The target is a bacterial protein containing a ChsH2 C-terminal OB-fold domain. Its binding site consists of a beta strand, the sheet surface beside it and nearby loop and helix residues. A 67-residue minibinder lays its first strand alongside the target's strand and rests a helix against the sheet.

Target sequence: MNDRAFNEHSFQAYLSEGKLMGSRSKATGKIYVPPRPLDPETHSDEMEWVELSGAGELSAFTAVFIGPTAMIEAGYNRNNPYMSGIVKLAEGPFVSAQILGLDAASPDINAIGTPLTVQYIDRSEGEEKRTFLAFTASQPD

Starting binder: SNVVARLIFREEEMHEMLSMMEEYVDVRELMRLVRAVPDGSKTVRELDGYRIFIERIDGEWIVEIRQ

Predicted starting complex, target first:
Amino acid sequence: MNDRAFNEHSFQAYLSEGKLMGSRSKATGKIYVPPRPLDPETHSDEMEWVELSGAGELSAFTAVFIGPTAMIEAGYNRNNPYMSGIVKLAEGPFVSAQILGLDAASPDINAIGTPLTVQYIDRSEGEEKRTFLAFTASQPD
Amino acid sequence: SNVVARLIFREEEMHEMLSMMEEYVDVRELMRLVRAVPDGSKTVRELDGYRIFIERIDGEWIVEIRQ
């Protein structure tokens, strides 16, 4: 069914379809993001794609006030900073992503541990449209 | 006033977090400066034309890069 190669191109293709995918070792049950074609512990090539829930929590973060061109073009600047961070996924892997729904201008160390849910963001980067991985904090009532 | 970035992380995340600053500073040198700050201390350093404010409290780091 899922016969894509275990590589970054396939991972990005799944993101464009609204899917956060990892590779799971049939030998150990461990899940890897980015996907790996071989289990690093056993060297087995018995790997399978698995769709991850998109649930996780914030492990570390940075507030960026002067970002790269793509983020400036997306509207982020000194008066509207963005947050990037490391997310611990419910399935175990850690991933880097943009973090939404938290105040990047006044970041709080107590933000670590905040529950997060995956969000897919489409942006133009030069002549190409790409899907970027992001996570958002739980919405208030 | 000219904050470029502010980072909050624990020791285990230091390498990955500081690596995000490669567009601004030499990350190897940044890591050296950050690791040199004792727990309970804060300092200011200069690196690659930026001022680096570093604070370490109870195994957690606050690093701020300013122009």

All structures and binding outcomes here are predictions about the interface, untested by experiment. Each mutant is made from the running best, initially the starting binder, and compared with it.

## Position 4: isoleucine

What happens with V to I at position 4? Computed binding drops sharply. In the binder's first strand, V4 forms backbone hydrogen bonds with target F65 and I66 and rests against I66. The mutant has no reliable placement on the target. Isoleucine is only one carbon larger, so the fit here may be tight.

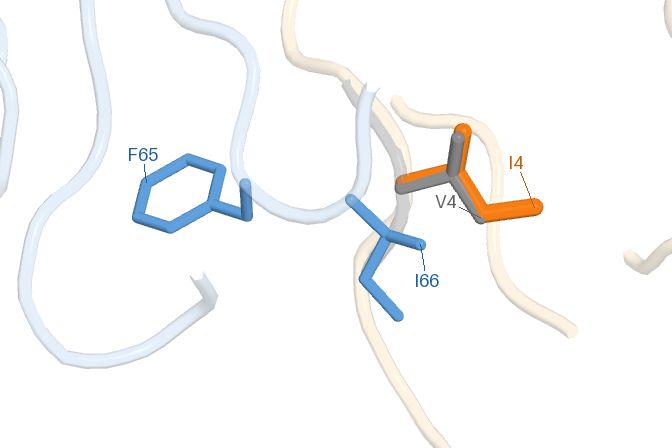
V to I at position 4, with the old side chain gray, the new one orange and target F65 and I66 blue. In every panel, a dashed line is a polar contact in that particular model; a bond that most other predictions lack is treated as absent in the text.

## Position 17: tryptophan

How does M to W at position 17 fare? The predicted effect is strongly negative. M17 reaches from the binder's helix to target A60, F61, T62 and I86, whereas the mutant cannot be placed with confidence. A rigid double ring probably cannot fit where flexible methionine does.

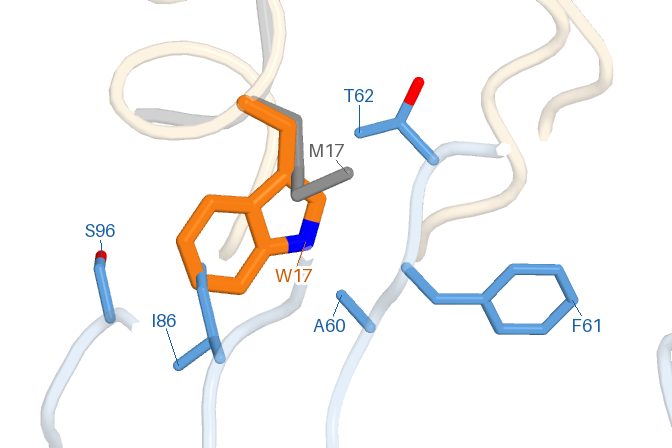
M to W at position 17, laid onto the earlier design's pose, with target A60, F61, T62 and I86.

## Position 17: alanine

What about M to A at position 17? This is predicted to impair binding severely, and no dependable complex emerges. Alanine is likely too short to reach the surface methionine covers. Together with tryptophan, it suggests a space that needs filling without crowding.

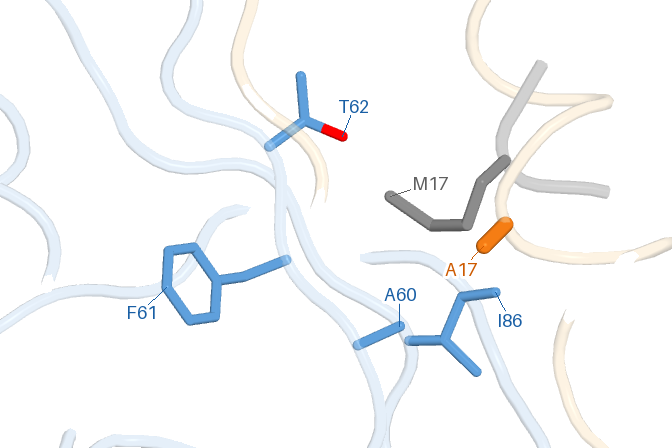
M to A at position 17, beside target A60, F61, T62 and I86.

## Position 8: threonine

What does I to T at position 8 do? Computed binding goes far down. On the binder's first strand, I8 pairs its backbone with target F61 and contacts both F61 and I109. With threonine, the binding arrangement becomes uncertain, plausibly because a smaller, polar side chain is a poor partner for these greasy residues.

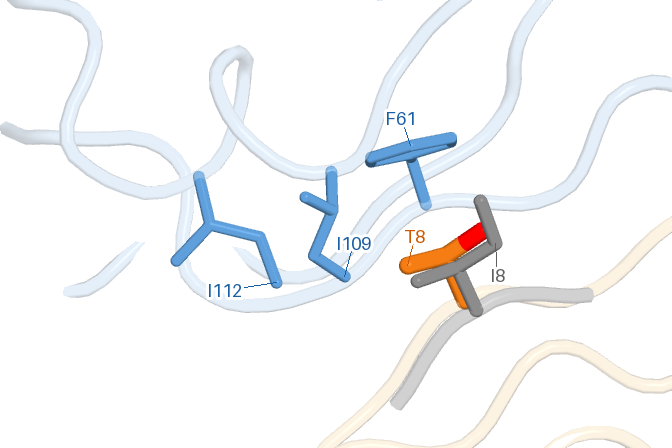
I to T at position 8, near target F61, I109 and I112.

## Position 7: lysine

Does L to K at position 7 matter? It has a large negative predicted effect. The binder's L7 lies against target T62, while the lysine mutant finds no convincing position. Burying a charge between the binder's strand and the target's sheet may be costly.

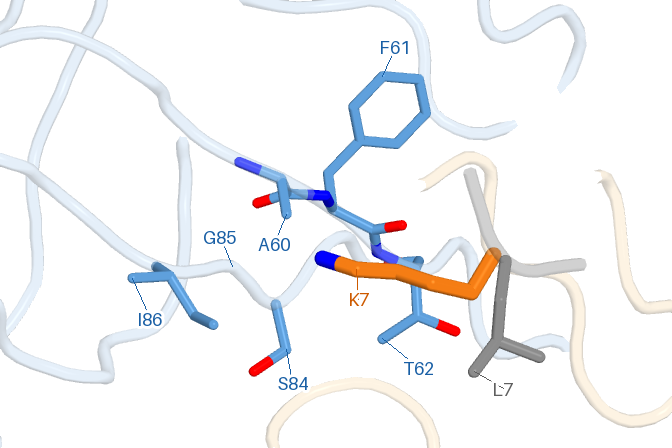
L to K at position 7, overlaid on the earlier design's pose, with target residues including T62 and I86.

## Position 7: phenylalanine

And L to F at position 7? Computed binding goes down, though less steeply than with lysine. Leucine's contact with target T62 again gives way to an uncertain complex. Staying hydrophobic may soften the loss, but leucine's shape seems to suit this spot better than a flat ring.

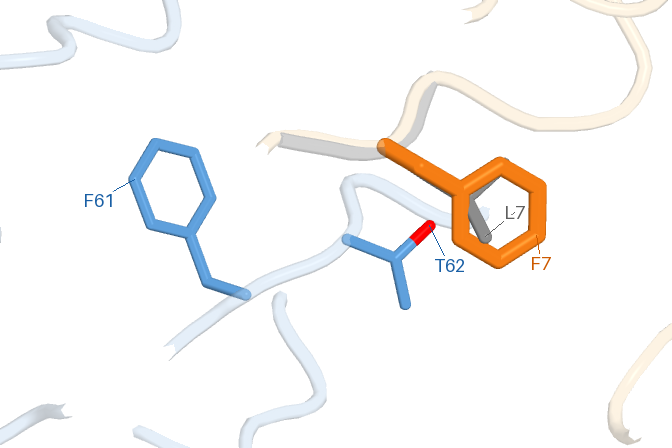
L to F at position 7, beside target F61 and T62.

## Position 20: isoleucine

What follows from M to I at position 20? The change is predicted to impair binding greatly. M20, in the binder's helix, only grazes target T62, S84 and S96, yet the mutant has no trustworthy placement. Such light contacts do not explain the loss, although isoleucine's branching near the backbone could disturb the helix.

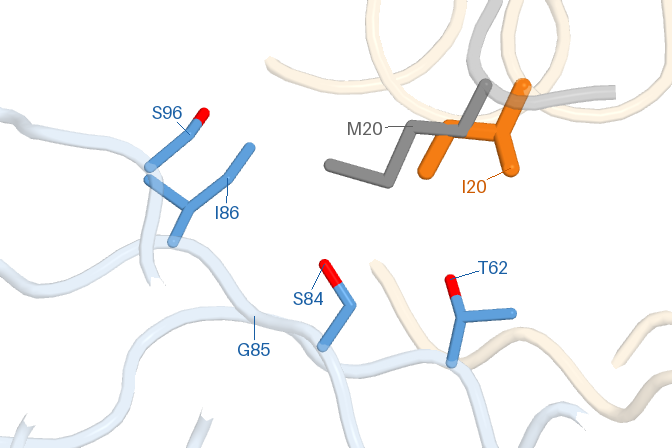
M to I at position 20, with target residues including T62, S84 and S96.

## Position 8: phenylalanine

How does I to F at position 8 compare? Computed binding goes up, and this mutant becomes the running best. F8 keeps the backbone bond to target F61 and the contacts with F61 and I109, and also reaches target P107 and D108. The binder's R6 loses a hydrogen bond to target T62, but the wider packing appears to outweigh that. Set beside threonine, this suggests that hydrophobic bulk suits the position.

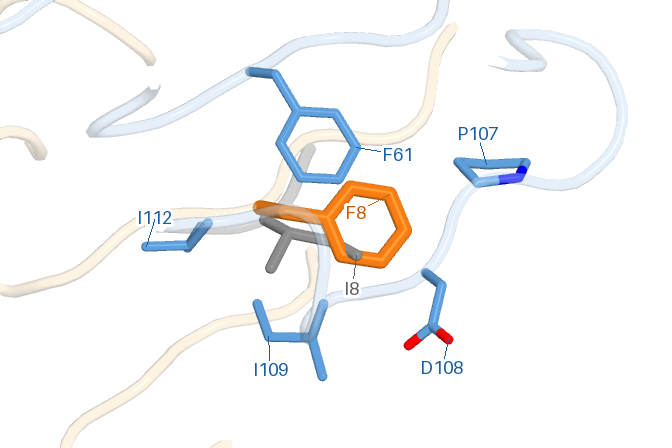
I to F at position 8, among target F61, P107, D108 and I109.

## Position 13: isoleucine

With F8 in place, what does E to I at position 13 bring? The predicted effect is strongly negative. From the binder's helix, E13 hydrogen-bonds to target S59 and touches S59, A60 and I86. Isoleucine keeps I86 and reaches target F94, but gives up S59 and A60.

Elsewhere, binder E16 loses its hydrogen bond to target S96 and binder M17 loses touch with target T62, while binder R10 meets target I112. The missing hydrogen bonds are a likely cause of the decline.

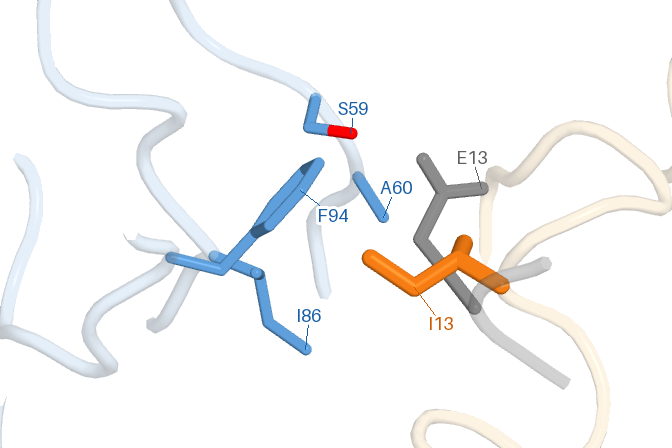
E to I at position 13, facing target S59, A60, I86 and F94.

## Position 13: glutamine

What about E to Q at position 13? Computed binding holds about level, so the running best stays. Glutamine preserves the hydrogen bond to target S59 and the contacts with A60 and I86. Glutamate's negative charge therefore seems dispensable.

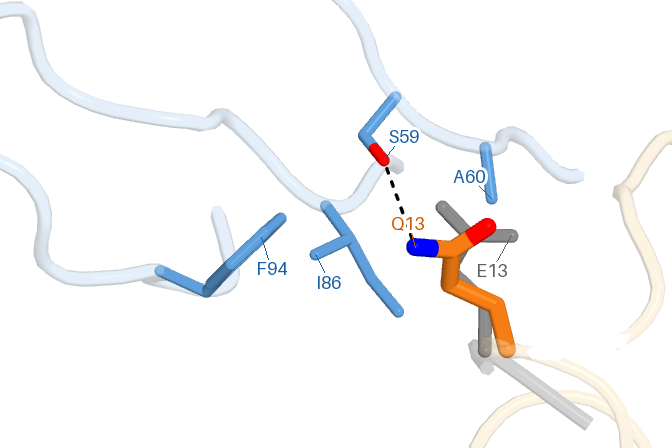
E to Q at position 13, facing target S59, A60, I86 and F94.

## Position 13: histidine

Where does E to H at position 13 lead? Computed binding rises sharply, and H13 joins F8 in the running best. Histidine retains glutamate's hydrogen bond to target S59 and its contacts with S59, A60 and I86, then adds F94.

Its polar ring seems to combine what glutamine and isoleucine offer separately: a hydrogen bond and packing against F94. Binder M17 loses contact with target T62 here too, so that loss alone is unlikely to explain isoleucine's result.

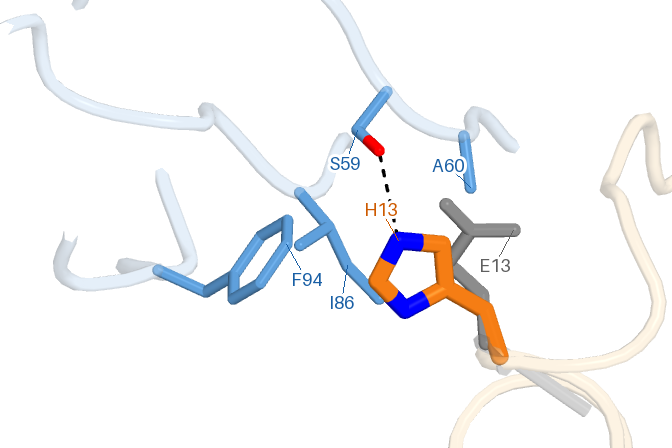
E to H at position 13, facing target S59, A60, I86 and F94.

## Position 6: isoleucine

What is the effect of R to I at position 6? It is predicted to improve binding, and I6 is carried forward. In the running best before this change, R6 pairs its backbone with target A63 and leans on F65, and isoleucine does the same. The contacts leave the gain unexplained.

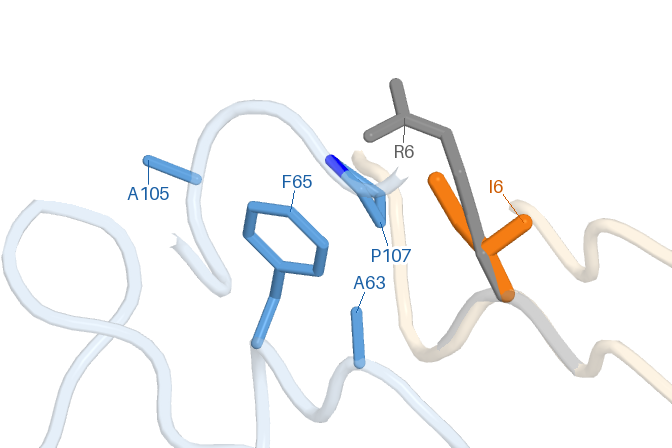
R to I at position 6, near target A63, F65, A105 and P107.

## Position 60: glutamine

Does E to Q at position 60 make a difference? The predicted effect is neutral, and E60 stays. Either side chain reaches from the binder's fourth strand to target I109, a contact that apparently needs no charge.

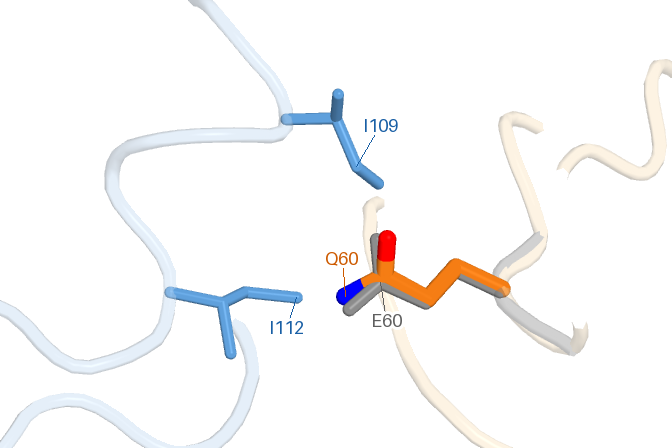
E to Q at position 60, beside target I109 and I112.

## Position 6: lysine

How does I to K at position 6 turn out? Computed binding is about the same, so the running best keeps I6. Lysine maintains the backbone bond to target A63 and the contact with F65, and also touches P107. Since lysine is positive like arginine, removing the charge is unlikely to explain isoleucine's advantage over R6. Arginine's bulky tip may simply fit less well.

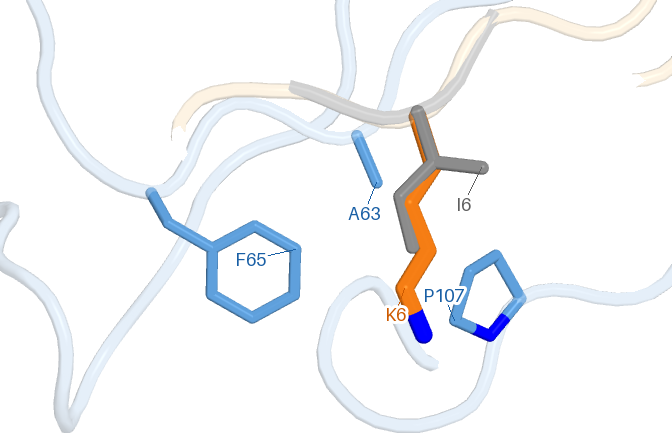
I to K at position 6, near target A63, F65 and P107.

## Position 2: lysine

What comes of N to K at position 2? Predicted binding is essentially unchanged, and N2 remains. Near the start of the binder's first strand, asparagine touches target R78 and hydrogen-bonds to it. Lysine keeps the contact but replaces the bond with a nearby like charge. Water may screen that repulsion at the rim of the interface.

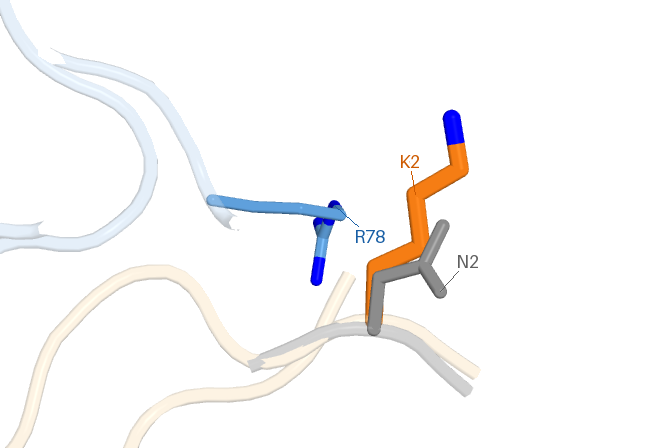
N to K at position 2, next to target R78.

## Position 60: arginine

What happens with E to R at position 60? Computed binding stays level, and the change is not kept. Arginine rests on target I109 as glutamate does and adds a hydrogen bond to target N110. That bond may gain little over bonding to water. Negative, neutral and positive side chains all fare alike here.

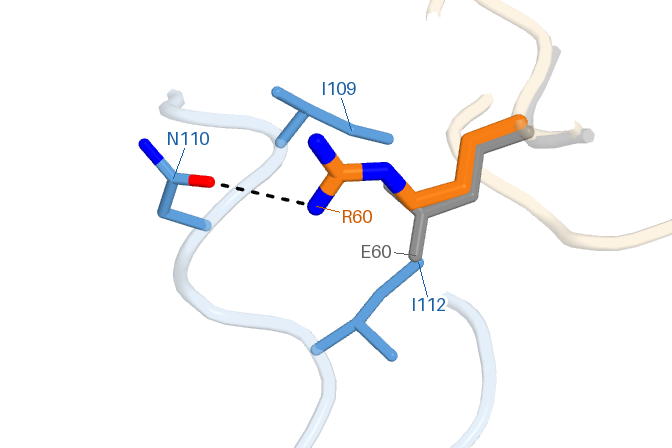
E to R at position 60, beside target I109, N110 and I112.

## Position 61: tyrosine

Does W to Y at position 61 shift anything? There is no appreciable predicted effect, so W61 stays. Both rings, on the binder's fourth strand, only brush target I109, which probably leaves little at stake.

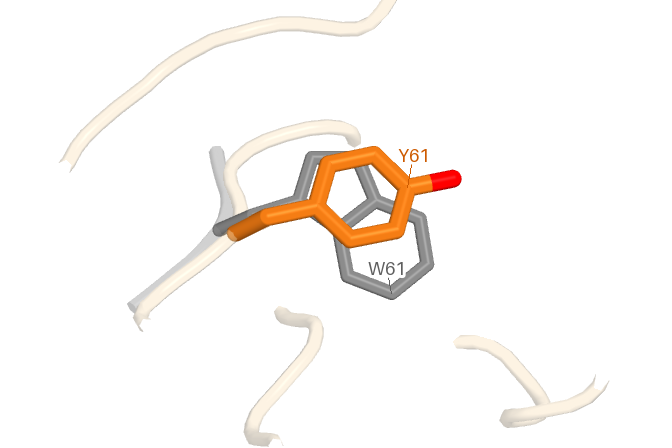
W to Y at position 61, with no target residue close enough to be drawn.

## What the target favors

The best design overall carries I to F at position 8, E to H at position 13 and R to I at position 6. Its computed binding is far better than the starting binder's, and its interface is predicted with confidence.

Final binder: SNVVAILFFREEHMHEMLSMMEEYVDVRELMRLVRAVPDGSKTVRELDGYRIFIERIDGEWIVEIRQ

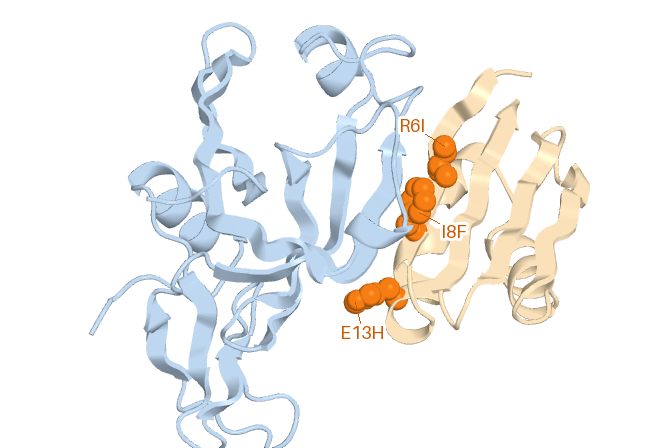
The final complex, with the target pale blue, the binder pale orange and side chains that differ from the start as orange spheres.

The predictions favor a binder strand whose backbone pairs with target F61, A63, F65 and I66 through positions 8, 6 and 4. Along it, they prefer compact valine at 4, leucine at 7 against target T62, and phenylalanine at 8 spanning target F61 and P107 to I109. Isoleucine or lysine serves at 6.

On the binder's helix, they favor histidine at 13, which both hydrogen-bonds to target S59 and reaches F94, and flexible methionines at 17 and 20. Binder E16 supplies a hydrogen bond to target S96, though its contribution is not tested alone. Binder positions 2, 60 and 61 tolerate the changes tried.

The changes to avoid, by these predictions, are isoleucine at 4 or 20, arginine at 6, a charge or ring at 7, a small polar residue at 8, a side chain that cannot hydrogen-bond at 13, and a much larger or smaller one at 17.